Editing a minibinder against the curlin subunit CsgB

The starting design was a 66-residue minibinder that lay against the C-terminal strands of its target, the curlin subunit CsgB from Gammaproteobacteria. All the structures and binding outcomes described here were computed rather than measured.

Target sequence: MNTNSDRKTSLLKALNKVFSLLLVTLLFGFYTQSSVAYDLDPSDELSIHTPELDSNSQYANVYQRGDYNNVAITQSGANQLTVRQLGEKNATRITQSGRFNQLAATQQGFENTLLVQQKGLRNSISSKQSGYNNAINLKQHGSHNQIDVNQYGNLNNVQISQNGYGLKASITQHGNNQKATIHQGY

Starting binder sequence: MRRYAITYNNTEDAEVKVKANGEDVEAERDDGVIIIDVPLRDGENRVEVVIKDGDDEVKITLVDLA

The predicted pose of the binder on its target:
């Protein structure tokens, strides 16, 4: 076979970079739980901590693509959670407790930050960040409450606090350096 | 009555429009806080806020079930 200078691939070293999808399924004794984590890049960090389980399903699905994304999750009870991070240096920290709560979050871009405390019964959170250095801080306590947050742009910040029953808060930010705080309930 | 409080930076320069259950409502602005009082109705009570600040826009929807 020709190994000559016409095919000098010495300049074409290690050009392929393979992002791998890491499936992590957590199964605990008599407590039925399915948690799925995807590590698409060795530089991403994933931490899932489930200190308390019960007989109902607990579920965390994490998908990470890109470099230096970080997720820290503490779940207790029987709740469902999905997080997607696409890009670089996105950070998510979630505490979720109670029963039948649902959380879905997507971070797309660079250095977006999400902090969530969700407690109670049948609460729902959906969030999306698209851009650079956007921040979301959510506290949802009670039952049958809903939060929906969308941030498009850069340096946007939102804080939402819900405490009650049957409350809904939705915010969409388009632009840069927009900061909003919402308190709903008690 | 239901009171909502929204904090938004630079509210003095921003245009704020509020609808409660489909009707235009005046909102109080005090020291960066937008305060909205809504007479509650049976069932769904819906507050919609649009804040425009130059080319930037924030849309907020709040729903209570009474």

The binder met the target largely backbone to backbone. Along its sixth strand, E57, K59, T61 and V63 were hydrogen-bonded to target H174, T172, S170 and K168, respectively. The intervening side chains of V58, I60 and L62 covered a hydrophobic patch formed by target A169, I171 and I182. On the binder's first strand and the loop after it, T7 and N9 paired with target T181 and K179, while I6 leaned on I182. Each variant was made from the best design so far, the working design, and compared with it.

The first variant carried D56N, at the near end of the sixth strand, where the aspartate rested against target G175 and Q178. Predicted affinity was much higher, and this became the working design. The asparagine stayed against Q178 and formed a hydrogen bond to the backbone of target N176, while binder Y8 also came into contact with Q178. An amide can donate a hydrogen bond where a carboxylate normally only accepts, so the edit probably gave this target loop a better partner of nearly the same shape.

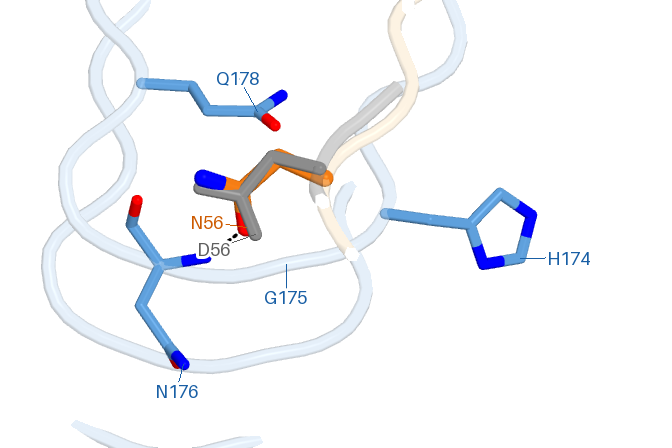
D56N beside target H174, G175, N176 and Q178, with the old side chain in gray, the new one in orange and the target's residues in blue. Each close-up shows one of several predicted models, with close polar atoms joined by dashes; the description keeps to bonds found in a majority of the models.

The next variant combined I60S and D64P, both in the sixth strand. I60 had covered target I171 and I182, whereas D64 only grazed G166, L167 and Q184. The pair gave much lower predicted affinity and was dropped. The binder could no longer be placed reliably on the target. Serine would leave the hydrophobic patch partly uncovered, and proline could distort the end of the strand, so either edit might have been responsible.

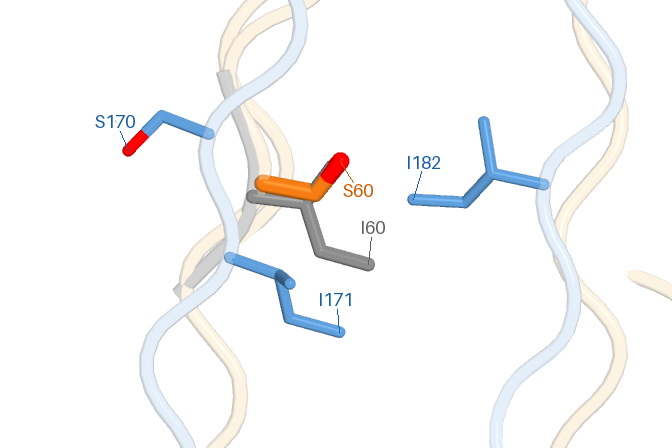
I60S near target S170, I171 and I182, with the variant laid onto the earlier design's pose.

L62I and V63I were then made together. Binder L62 sat against target A169 and I182, and V63 lay alongside K168, with backbone hydrogen bonds to both K168 and Q184. Predicted affinity fell sharply, so neither edit was kept. No trustworthy arrangement of the complex emerged. Both substitutions preserve hydrophobicity, which suggests a problem of shape, perhaps from moving the branch at position 62 closer to the backbone, but their effects could not be separated.

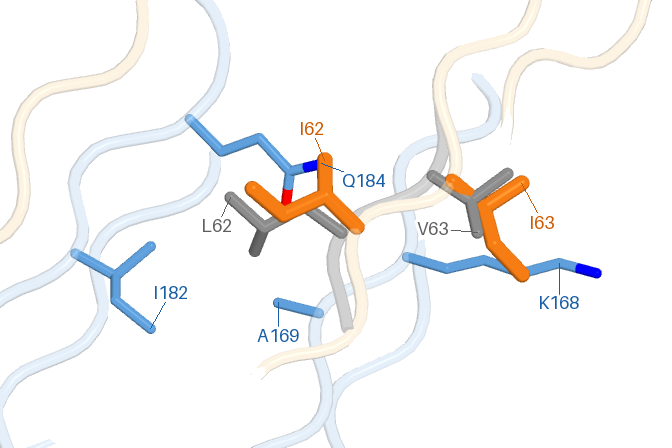
L62I and V63I near target K168, A169, I182 and Q184, with the variant laid onto the earlier design's pose.

T61V replaced a hydroxyl with a methyl group at a binder residue whose contact was a backbone pairing with target S170. Predicted affinity was essentially unchanged, and the working design kept its threonine. Valine made the same pairing, as one would expect if this position contributed mainly through its backbone.

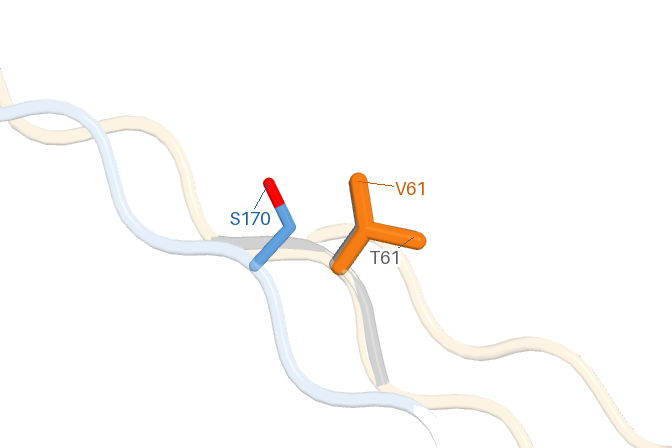
T61V opposite target S170.

D64Q put a longer, neutral side chain in place of the aspartate that brushed target G166, L167 and Q184. This variant had lower predicted affinity and was set aside. The glutamine settled against L167, but contacts disappeared elsewhere: binder I6 left target I182, N9 left Q178, and the backbone of E57 lost its hydrogen bond to Q178. A local gain may have come at the price of shifting the binder along the rest of the interface.

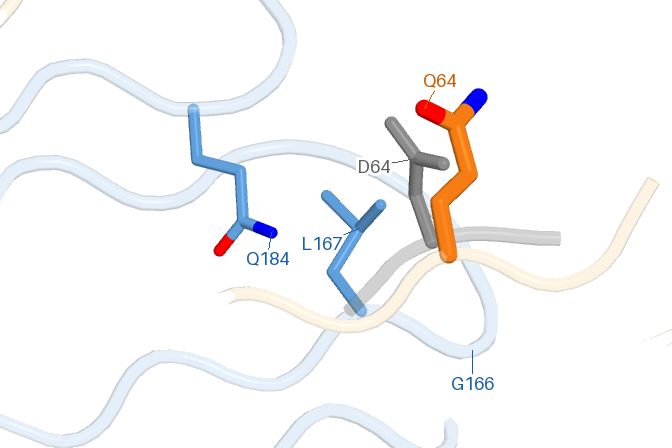
D64Q beside target G166, L167 and Q184.

V63F introduced an aromatic ring where the binder's valine lay against target K168 and bonded through its backbone to K168 and Q184. Predicted affinity was lower, and valine stayed. Phenylalanine preserved all of those contacts, although the distant hydrogen bond from the E57 backbone to target Q178 was lost. The extra bulk gained no new partner and may have nudged the strand, but the local contacts did not explain the decline.

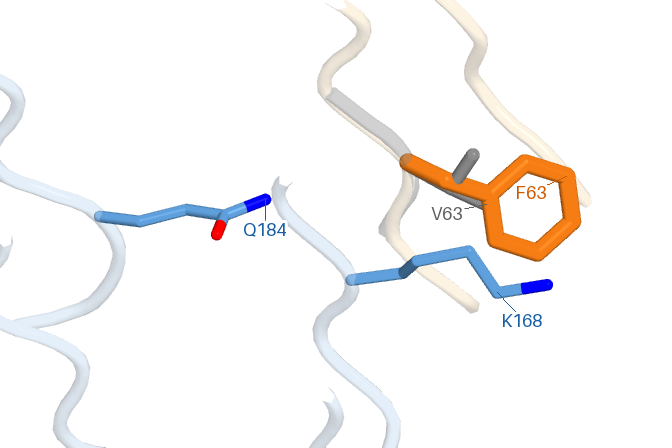
V63F beside target K168 and Q184.

I60Q returned to the middle of the sixth strand, changing only the isoleucine that covered target I171 and I182. The result was a much lower predicted affinity, and the edit was discarded. The prediction did not settle on a dependable binding position. Glutamine would press a polar amide onto nonpolar side chains, probably with little to repay the loss of its surrounding water. The same need for a hydrophobic residue could account for the earlier variant containing I60S.

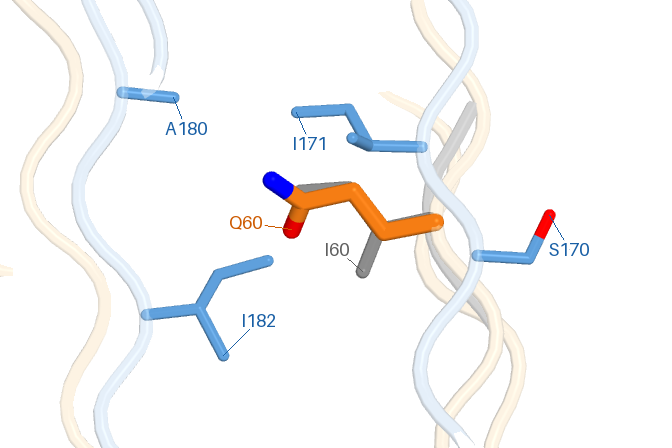
I60Q near target S170, I171, A180 and I182, with the variant laid onto the earlier design's pose.

L65I lay in the binder's tail, just past the sixth strand, where leucine made only glancing contact with target Y165 and G166. It made no appreciable difference to predicted affinity and was not carried forward. Isoleucine sat more closely against G166, but exchanging similar hydrophobic side chains at the rim of the interface seemed to matter little.

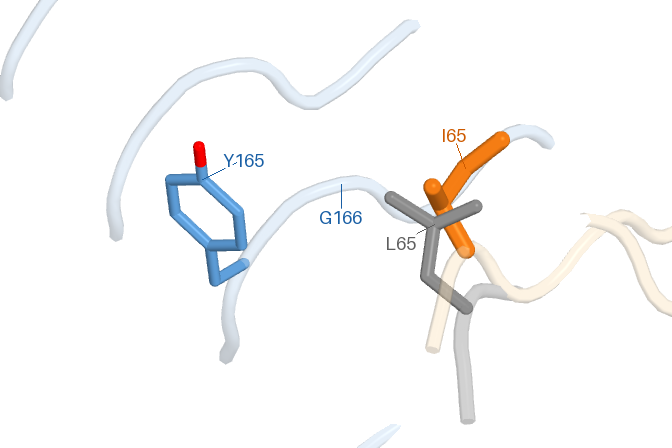
L65I beside target Y165 and G166.

N56T replaced the binder asparagine that bonded to the backbone of target N176 and rested against Q178. Predicted affinity dropped steeply, and the working design retained asparagine. The placement of this variant was too uncertain for its contacts to be read. Threonine can also donate a hydrogen bond, but it is shorter and branches next to the backbone, so its hydroxyl probably could not reach the same spot. Polarity alone appeared insufficient here.

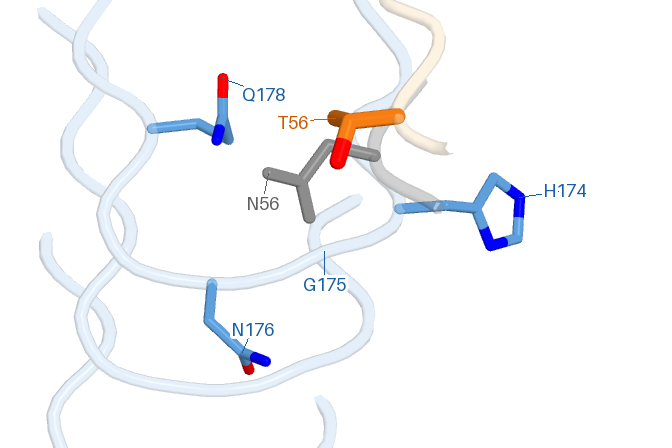
N56T near target H174, G175, N176 and Q178.

Y4F and L65P changed opposite ends of the binder chain. Y4, in the first strand, had no persistent contact with the target, and L65 skimmed Y165 and G166. Together they gave higher predicted affinity, and both entered the working design. F4 still made no lasting target contact, whereas P65 nestled against G166 and L167, and neighboring binder D64 gained a hydrogen bond to target Q184. Proline restricts the backbone and may have held the tail in a useful position. Phenylalanine could also have helped through the binder's own fold, so the gain belonged to the pair.

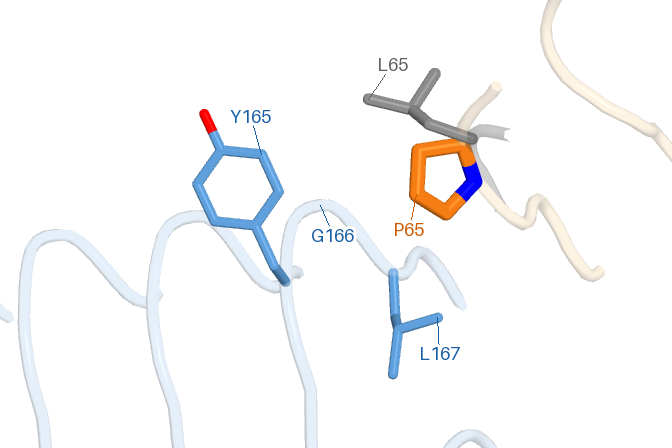
L65P beside target Y165, G166 and L167.

V58A shortened a sixth-strand side chain that lay against target I171, Q173 and Q178. Predicted affinity was much higher, making this the new working design. Alanine itself only lightly contacted T172, Q173 and Q178, and binder I60 lost touch with I182. However, binder Y8 now formed a hydrogen bond to target Q173 and lay against A180. The likely explanation was that valine had crowded this corner, and trimming it let the tyrosine on the first strand fit more closely. The benefit thus seemed to come through another residue's contacts.

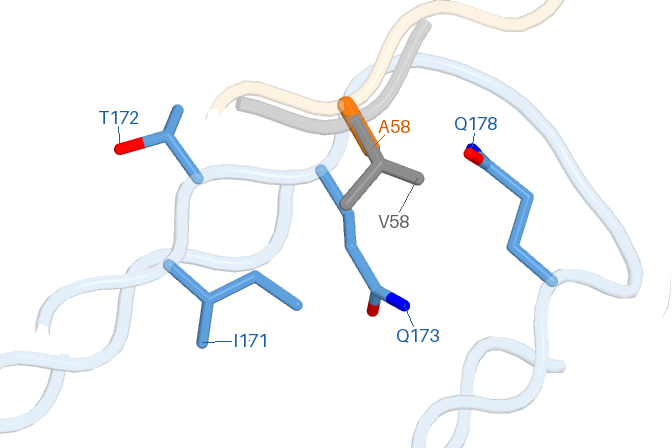
V58A among target I171, T172, Q173 and Q178.

T61D placed a negative charge on the binder residue paired through its backbone with target S170. Predicted affinity stayed about level, so threonine was again retained. The aspartate preserved the pairing and added nothing. With polar, nonpolar and charged residues performing alike, the side chain here probably played little part in recognition.

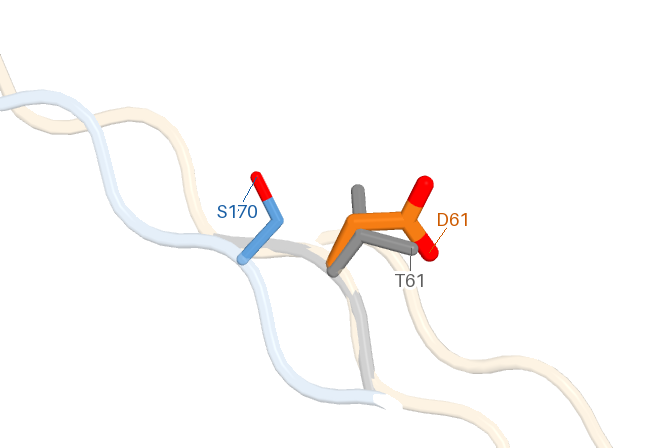
T61D opposite target S170.

N9E and K59E together made the binder more acidic. N9 had hydrogen-bonded to the backbone of target N177 and K179, paired its own backbone with K179, and rested against Q178 and K179. K59 had a backbone pairing with T172. Much lower predicted affinity followed, and the working design was left as it was. No reliable complex was obtained. Losing the asparagine's amide or reversing the charge at position 59 could each have contributed, and this variant could not distinguish between them.

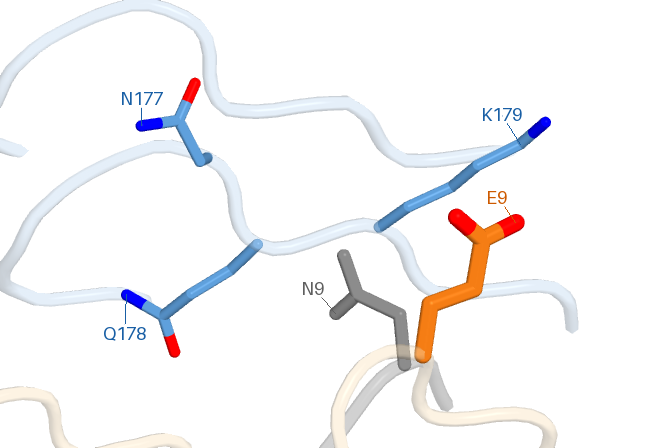
N9E near target N177, Q178 and K179, with the variant laid onto the earlier design's pose.

Y8L and N56Q altered binder residues that converged on target Q178. Y8 was hydrogen-bonded to Q173 and Q178 and lay against Q178 and A180, while N56 touched Q178 and bonded to the N176 backbone. This combination was much lower in predicted affinity and was not adopted. Its position on the target was left unresolved. Leucine lacks the tyrosine's ring and hydroxyl, and glutamine carries its amide one carbon farther out than asparagine. Either change could plausibly have upset this polar cluster.

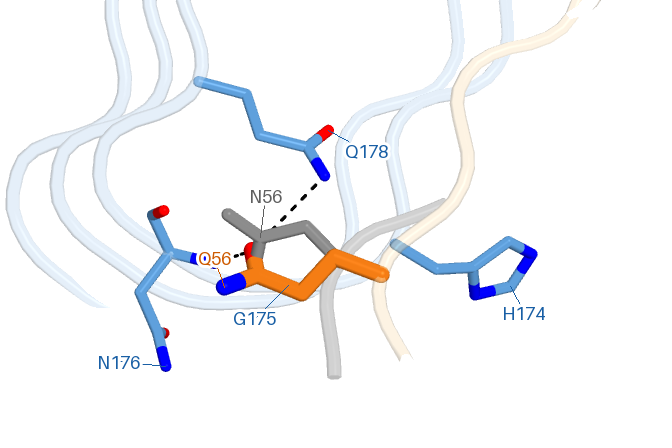
N56Q near target H174, G175, N176 and Q178.

N9E was also made alone, replacing the binder asparagine that bonded to the backbone of target N177 and K179 and leaned on Q178 and K179. Predicted affinity was again much lower, and asparagine was kept. Here too the binder found no well-defined position. Glutamate might have looked attractive beside a lysine, but it is longer than asparagine and its side chain cannot normally donate to a backbone carbonyl, which probably mattered more than charge. N9E was therefore enough to explain the earlier double variant, leaving the effect of K59E unknown.

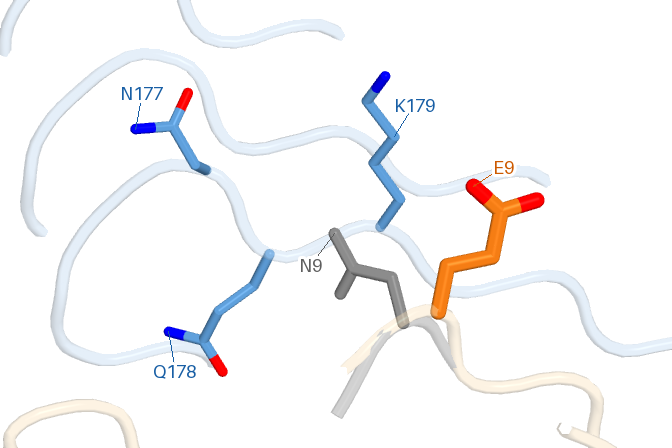
N9E near target N177, Q178 and K179.

The best design overall was the one reached with V58A, carrying Y4F, D56N, V58A and L65P. Its predicted affinity was much higher than that of the starting design, and its interface was modelled with confidence.

Final binder sequence: MRRFAITYNNTEDAEVKVKANGEDVEAERDDGVIIIDVPLRDGENRVEVVIKDGDNEAKITLVDPA

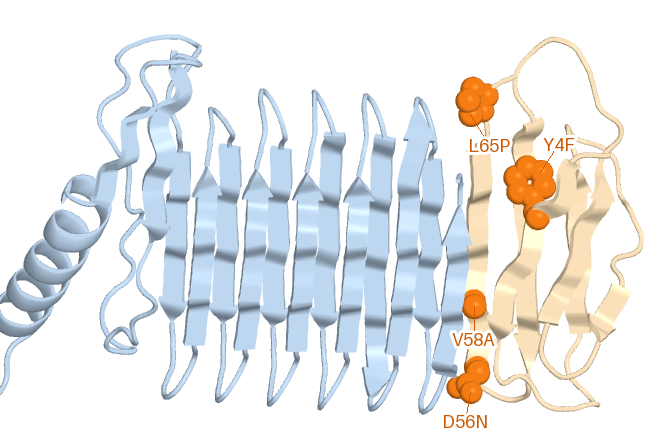
The whole final complex, with the target in pale blue, the binder in pale orange and the side chains that differ from the start as orange spheres.

For this target, the predictions favor a binder that pairs its backbone with the target strand from K168 to H174, through binder positions 57, 59, 61 and 63, and with K179 and T181, through positions 9 and 7. They favor hydrophobic cover over target A169, I171 and I182, supplied here by binder I6, I60 and L62. Around the target's N176 to K179 segment, they prefer asparagines at binder positions 9 and 56, whose amides reach the backbone, together with a small residue at 58 that appears to leave room for Y8 to meet Q173, Q178 and A180. At the other end, they favor valine at 63 and aspartate at 64, with proline at 65 supported only in combination with F4. Position 61 tolerated varied chemistry. The predictions argue against a polar residue at 60, an acid at 9 or 56, threonine at 56, phenylalanine at 63 and glutamine at 64, and against assuming that conservative swaps such as L62I with V63I are harmless.